The target was cellular retinoic acid-binding protein 1.

Target sequence: MVEAFVGTWNLKQSDNFDEYMKELGVGFATRKVGNMTKPTTIISVDGDKVTLKTQSSFKSTEMNFKLGEEFDEVTADDRKVKSIVTIEDGKMIHKQKWDDKETTLMREVDGNKLLLTLTIGTITSKRHYEKAE

Starting minibinder sequence: SLKGLSPKEQPEEMVRQEFRQVLNIYHEDVKEEIKTPSIREFLLNEIKRIRYAVDRPEEYSVEQARFMVLILTKLINYYIDYEKKYLQ

A model of the two together, with the target as the first chain:
Amino acid sequence: MVEAFVGTWNLKQSDNFDEYMKELGVGFATRKVGNMTKPTTIISVDGDKVTLKTQSSFKSTEMNFKLGEEFDEVTADDRKVKSIVTIEDGKMIHKQKWDDKETTLMREVDGNKLLLTLTIGTITSKRHYEKAE
Amino acid sequence: SLKGLSPKEQPEEMVRQEFRQVLNIYHEDVKEEIKTPSIREFLLNEIKRIRYAVDRPEEYSVEQARFMVLILTKLINYYIDYEKKYLQ
Repeated sequence: MVEAFVGTWNLKQSDNFDEYMKELGVGFATRKVGNMTKPTTIISVDGDKVTLKTQSSFKSTEMNFKLGEEFDEVTADDRKVKSIVTIEDGKMIHKQKWDDKETTLMREVDGNKLLLTLTIGTITSKRHYEKAE
Repeated sequence: SLKGLSPKEQPEEMVRQEFRQVLNIYHEDVKEEIKTPSIREFLLNEIKRIRYAVDRPEEYSVEQARFMVLILTKLINYYIDYEKKYLQ
């Protein structure tokens, strides 16, 4: 199940990401960088451990986790959150909680395409990735 | 085969081009969003200094340029927030 997500994925298109970042409280100039950046996401598995890296010209992040087990995460925008990642109906669901807030990062794979759906409150952003050659 | 042709843009030069694009965006943002002339002039001068560093790979590493761009990003965030809070 997690094997479907394994690979190197390049961002190709982003929808409504500025509004998502605004709701997260991301600063004006940082959002400009976020809107122009096309990161690469690398997902790998070693036994029951999942590694998810996101790399760009400006910042790189790395998460190491086990499905269904809560872990501490420092996000690219410097939030300190409690995270849990599960797979439900073939979709990778990553929930982040901090203060009294929650956001969901949902990943789904269809062939060589990965769709990242970001939700916070009523805001939805979709970020379209393609598998690297 | 592309052997013997001009070399393709290297990964560092692609990164530096992204920094140039961000600096162009910041130049327009500062002109549009910062109303206090002394703060605007300060930020425009910092953008110019950092563009010089981005354009000089023999003098400034890509890591040095990245650091400068990140610091500038924080400065612009700070002063735009300052303008909204105190100069509405």

Every structure and binding effect described here was computed, not measured.

The first mutant, Glu18 to Leu in the binder's first helix, was predicted to bind far more weakly than the starting design, which served as the baseline. Leucine still lay against the target's Ser57 and Phe58, but it lost glutamate's hydrogen bond to the serine, and the binder shifted. This target loop probably needed a polar partner.

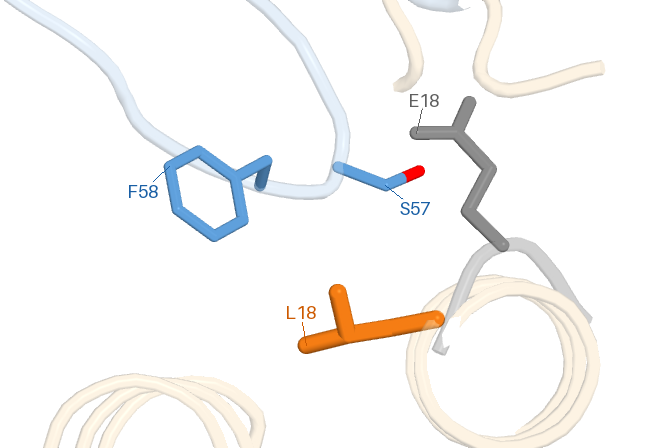
Glu18 to Leu near target Ser57 and Phe58, with the old binder overlaid on the new pose, the old side chain gray, the new one orange and target residues blue. The close-ups each come from a single predicted structure, whose polar contacts are dashed; the text follows the consensus of the predictions, so the two can differ.

Given Arg66 to Lys in the third helix, the binder was expected to fall far short of the baseline. Lysine kept the positive charge and the contact with target Phe58, but not the hydrogen bond to the backbone of target Ser57. Arginine's longer reach and forked tip seemed to supply something that charge alone could not.

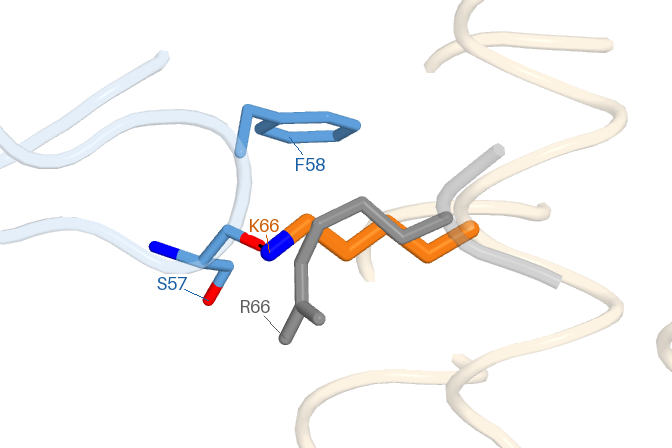
Arg66 to Lys beside target Ser57 and Phe58.

The binder with Val15 to Leu, in the first helix, was a weaker predicted hit than the baseline. Both side chains touched target Ser57, but with leucine the binder's Glu18 and Phe19 lost packing against that loop. Leucine may have crowded its neighbours.

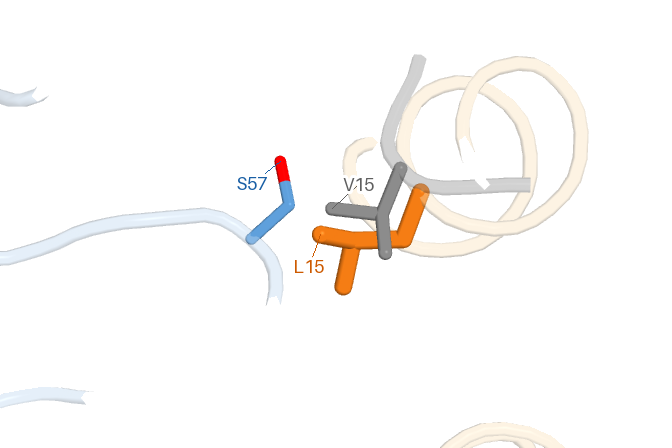
Val15 to Leu beside target Ser57.

The mutant combining Arg66 to Glu and Ile80 to Val, both in the third helix, was a far weaker predicted binder than the baseline. It could not be placed reliably on the target. Reversing the charge beside target Ser57 and shortening the side chain against target Phe28 could each have contributed.

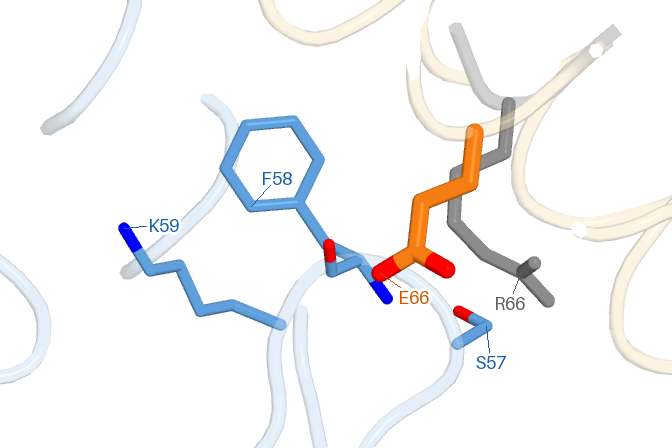
Arg66 to Glu with target Ser57, Phe58 and Lys59.

With Ile25 to Asn and Asp29 to Leu in the first helix, binding was expected to fall short of the baseline. Isoleucine had rested against target Lys32, and aspartate had formed a salt bridge with it. In the shifted pose, asparagine only grazed target Met36, while leucine met target Phe28 and Ala29. Leaving the lysine without either partner was a plausible cost.

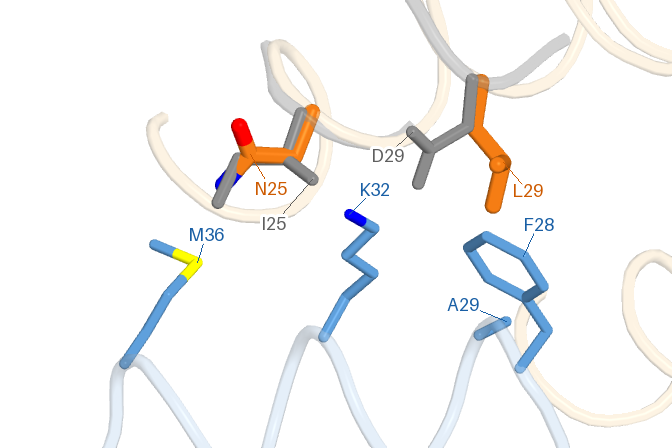
Asp29 to Leu and Ile25 to Asn among target Phe28, Ala29, Lys32 and Met36.

The binder carrying Ile25 to Trp and Thr73 to Phe was computed to be a much weaker hit than the baseline. No dependable pose emerged. Threonine, in the third helix, had fitted against target Ala29 and Thr30, and a bulky ring there or beside target Lys32 may have held the surfaces apart.

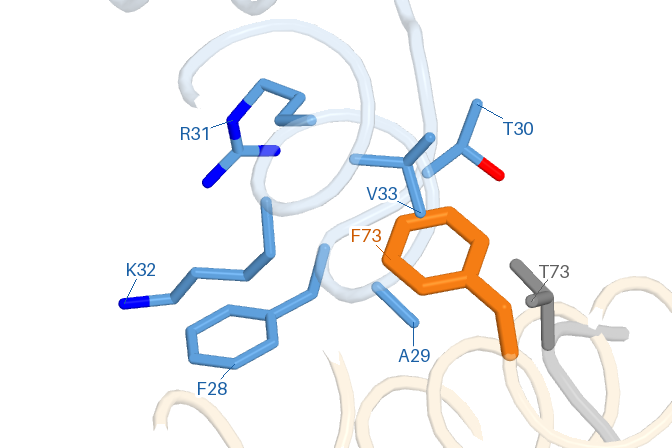
Thr73 to Phe, overlaid on the earlier design's pose, with target Phe28 through Val33.

The Lys74 to Leu mutant was about level with the baseline in predicted binding, and the edit was not kept. This third-helix lysine had only brushed target Asp78, and leucine made no lasting contact, suggesting that the opposite charges had contributed little.

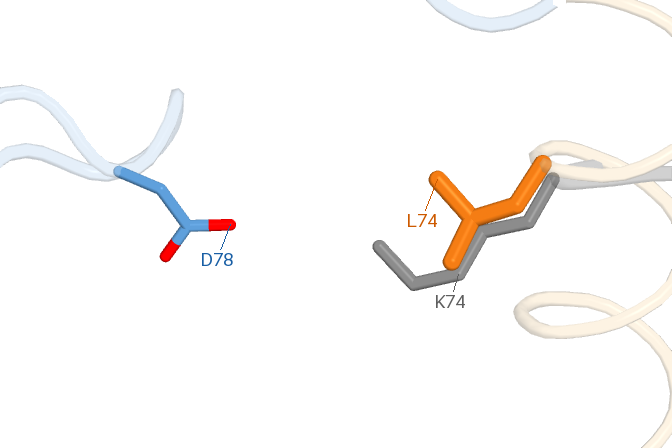
Lys74 to Leu with target Asp78.

Given Ile80 to Leu, the binder was expected to trail the baseline by a wide margin. Leucine still touched target Phe28, but the binder's Glu33 lost contact with that ring, as did its Glu18 with target Phe58. These isomers differ in branching, so shape may have mattered, though the contacts did not explain so large a drop.

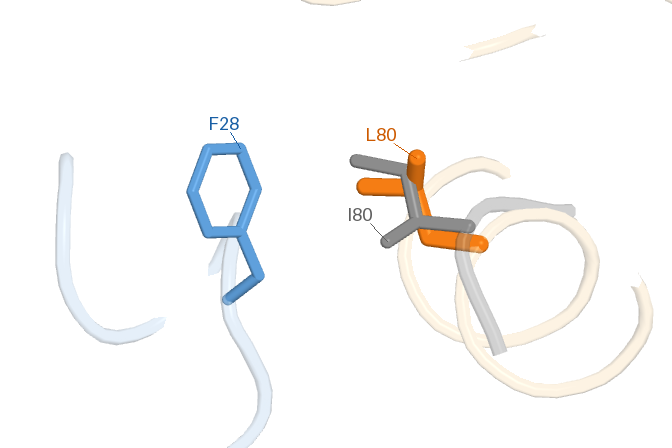
Ile80 to Leu beside target Phe28.

The binder with Glu18 to Asp and Leu75 to Lys was a stronger predicted hit and became the baseline. Aspartate preserved the hydrogen bond to target Ser57 and the packing against that serine and Phe58, while the binder's Ile25 gained contact with target Met36. Position 75, in the third helix, had no consistent target contact before or after. A shorter, less flexible acid may have held the loop more easily, but neither edit was tested alone.

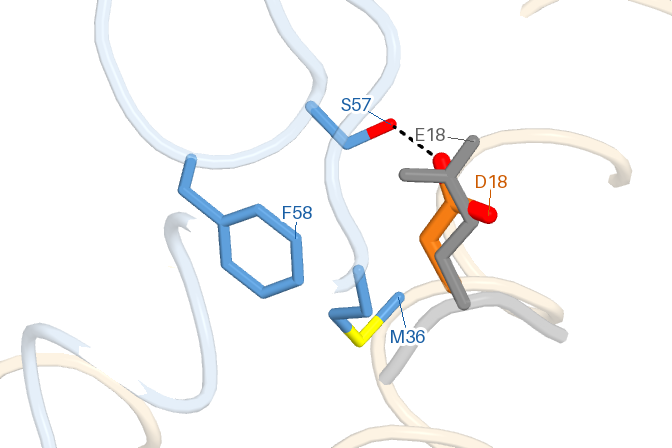
Glu18 to Asp near target Met36, Ser57 and Phe58.

The mutant with Leu2 to Ser and Asp18 to Val was predicted to bind far more weakly than this new baseline. Position 2, in a binder loop, had no stable target contact either way. Valine kept the packing on target Ser57 and Phe58 but lost the hydrogen bond. As with leucine at position 18, that loss was the likely cause.

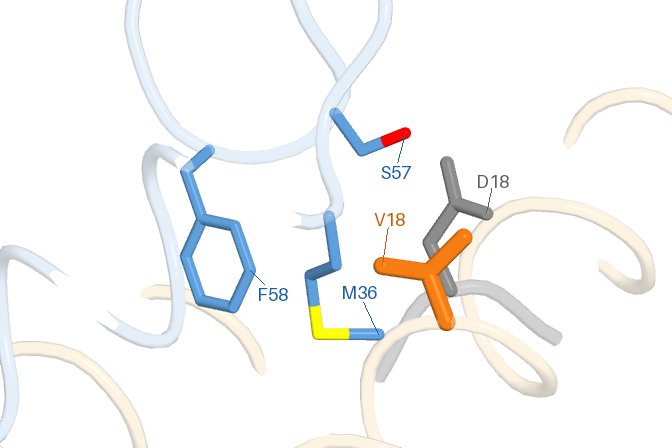
Asp18 to Val near target Met36, Ser57 and Phe58.

With Tyr26 to Arg and Ile80 to Ala, binding was expected to fall below the baseline. Arginine, in the first helix, stayed against target Ala29 and added a hydrogen bond to its backbone, and alanine still reached target Phe28. However, the binder's Ile25 left target Lys32, and its Asn77 lost a bond to the backbone of target Thr30. The new bond apparently did not make up for the losses.

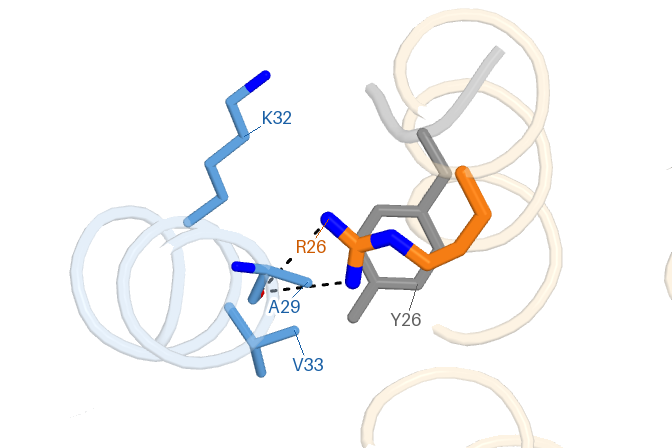
Tyr26 to Arg with target Ala29, Lys32 and Val33.

The binder bearing Val22 to Arg and Asn77 to Leu was modelled as a far weaker hit than the baseline. Its placement was uncertain. Valine, in the first helix, had nestled among target Val33, Met36 and Phe58, a greasy setting ill suited to a long, charged side chain. Asparagine, in the third, had hydrogen-bonded to the backbone of target Phe28, Ala29 and Thr30, which leucine's side chain cannot do. Either edit could have been responsible.

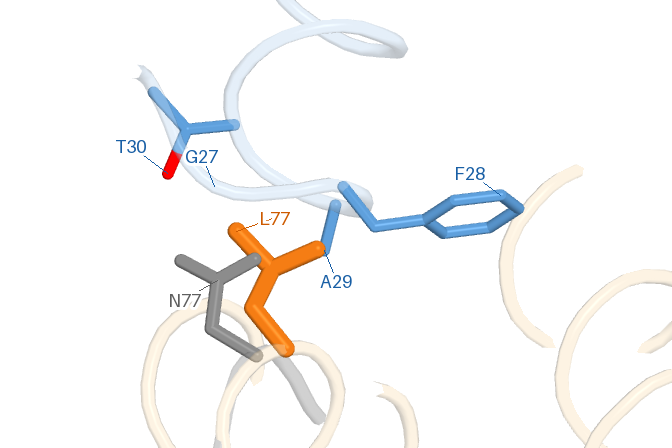
Asn77 to Leu, overlaid on the earlier design's pose, with target Gly27 through Thr30.

The mutant pairing Asn77 to Gln with Ile80 to Tyr was a weaker predicted binder than the baseline. Glutamine kept the backbone bonds to target Phe28 and Ala29 but lost those to the backbone and side chain of target Thr30. Tyrosine remained against target Phe28. The longer amide may have fitted poorly, although the larger ring could also have interfered.

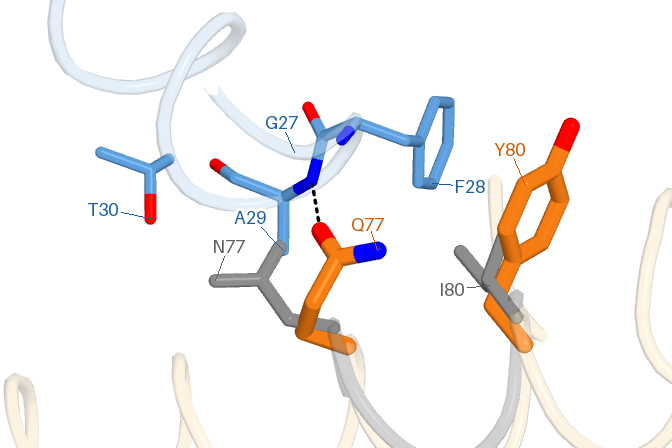
Asn77 to Gln and Ile80 to Tyr beside target Gly27 through Thr30.

Given Asn77 to Gly, the binder was expected to bind less well than the baseline. Glycine barely reached target Ala29, the hydrogen bonds from this position vanished, and the pose moved. This single edit pointed to an anchoring role for the side chain, though glycine can also loosen a helix.

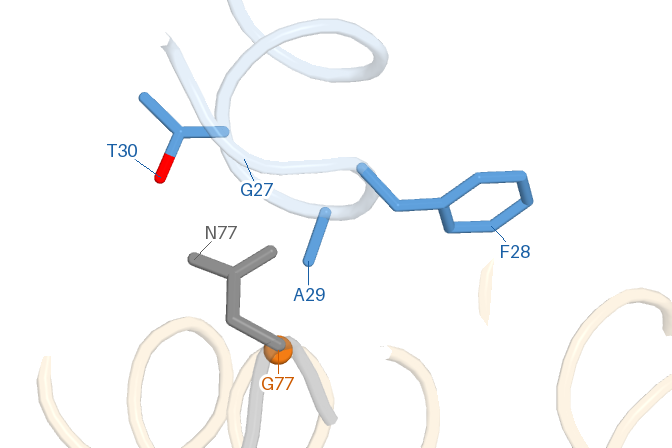
Asn77 to Gly beside target Gly27 through Thr30.

The binder with Val15 to Ile was a comparable predicted hit to the baseline, so valine stayed. Isoleucine touched target Ser57 and left the other contacts intact. Unlike leucine, it shares valine's branching next to the backbone, which may explain why it was tolerated.

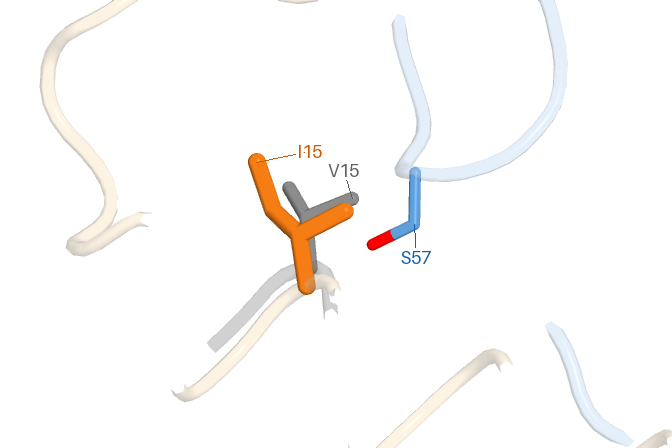
Val15 to Ile beside target Ser57.

The Asn77 to Asp mutant was predicted to bind more strongly than the baseline, and replaced it. Aspartate made the same contacts as asparagine, resting against target Gly27 and Ala29 and bonding to the backbone of target Phe28 through Thr30 and to that threonine's side chain. Charge was the likely difference. These residues begin a target helix, where exposed backbone NH groups and the positive end of the helix dipole suit a carboxylate.

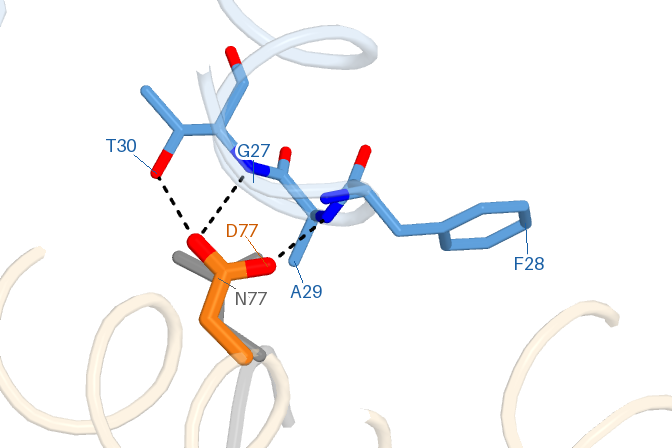
Asn77 to Asp beside target Gly27 through Thr30.

With Phe19 to Leu and Asp77 to Pro, binding was expected to fall far below the updated baseline. No trustworthy pose was obtained. Proline cannot reproduce aspartate's hydrogen bonds and tends to distort helices, while leucine removed a first-helix ring that had lain against target Ser57 and Phe58. Their effects could not be separated.

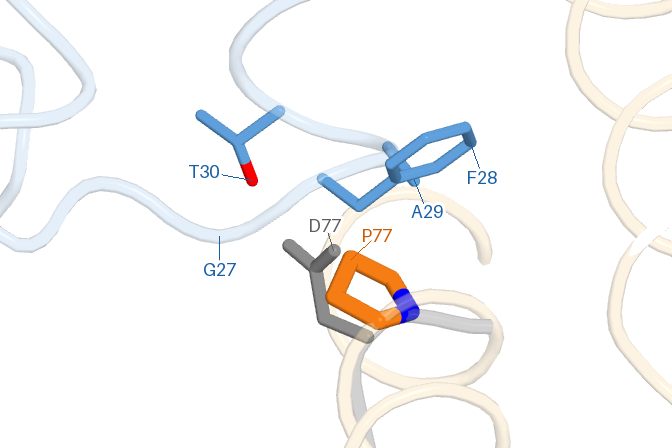
Asp77 to Pro, overlaid on the earlier design's pose, with target Gly27 through Thr30.

The binder with Glu33 to Arg, in the first helix, was computed to be a similar hit to the baseline and was not carried forward. Both side chains leaned on target Phe28, suggesting that their carbon stems mattered more than their charge.

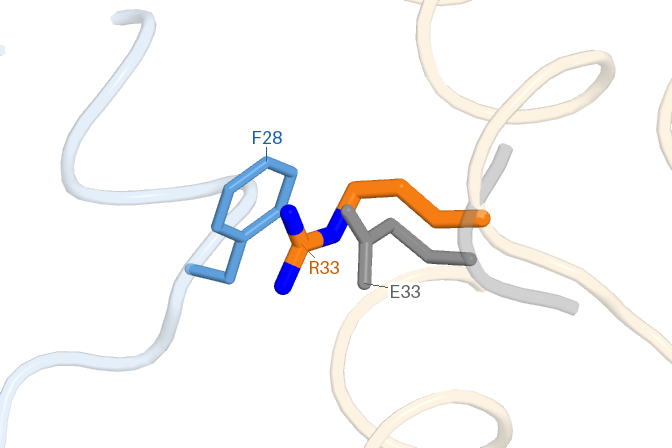
Glu33 to Arg beside target Phe28.

The Gln21 to Leu mutant was essentially no different from the baseline in predicted binding, so glutamine remained. Either residue at this first-helix position touched target Met36, and the greasier one brought no evident benefit.

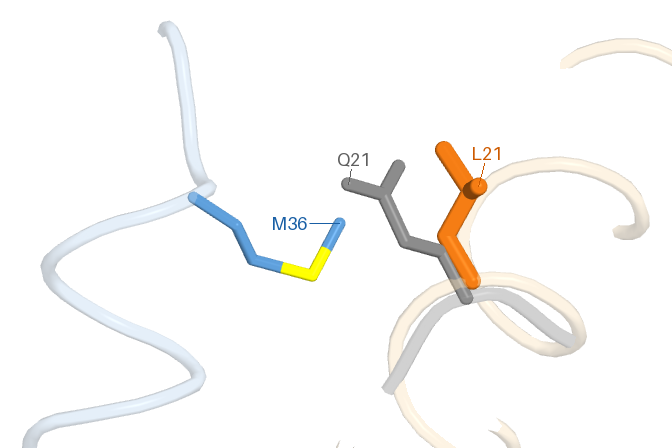
Gln21 to Leu beside target Met36.

The best design overall carried Glu18 to Asp, Leu75 to Lys and Asn77 to Asp, and was predicted to bind far better than the start.

Final sequence: SLKGLSPKEQPEEMVRQDFRQVLNIYHEDVKEEIKTPSIREFLLNEIKRIRYAVDRPEEYSVEQARFMVLILTKKIDYYIDYEKKYLQ

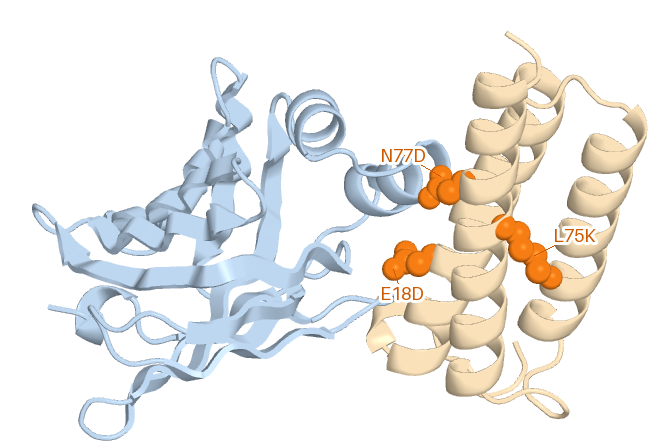
The final complex, with the target pale blue, the binder pale orange and side chains that differ from the start as orange spheres.

The predictions favored a binder with polar anchors at two parts of the target. At the start of the target helix containing Phe28, Ala29 and Thr30, they preferred a short, negatively charged aspartate at binder position 77. At the target's Ser57 and Phe58 loop, they preferred a hydrogen-bonding acid at binder position 18 and arginine at 66. Around these anchors, the binder did best with isoleucine at 80 and valine or isoleucine at 15. Paired edits gave less direct support for keeping its Phe19, Val22, Ile25, Tyr26 and Thr73 for packing, and its Asp29 opposite target Lys32, while binder positions 21, 33 and 74 tolerated the replacements tried. The predictions argued against trading the anchors' hydrogen bonds for hydrophobic contact, against assuming that similar side chains were interchangeable and, more tentatively, against adding bulk at binder positions 22, 25 and 73.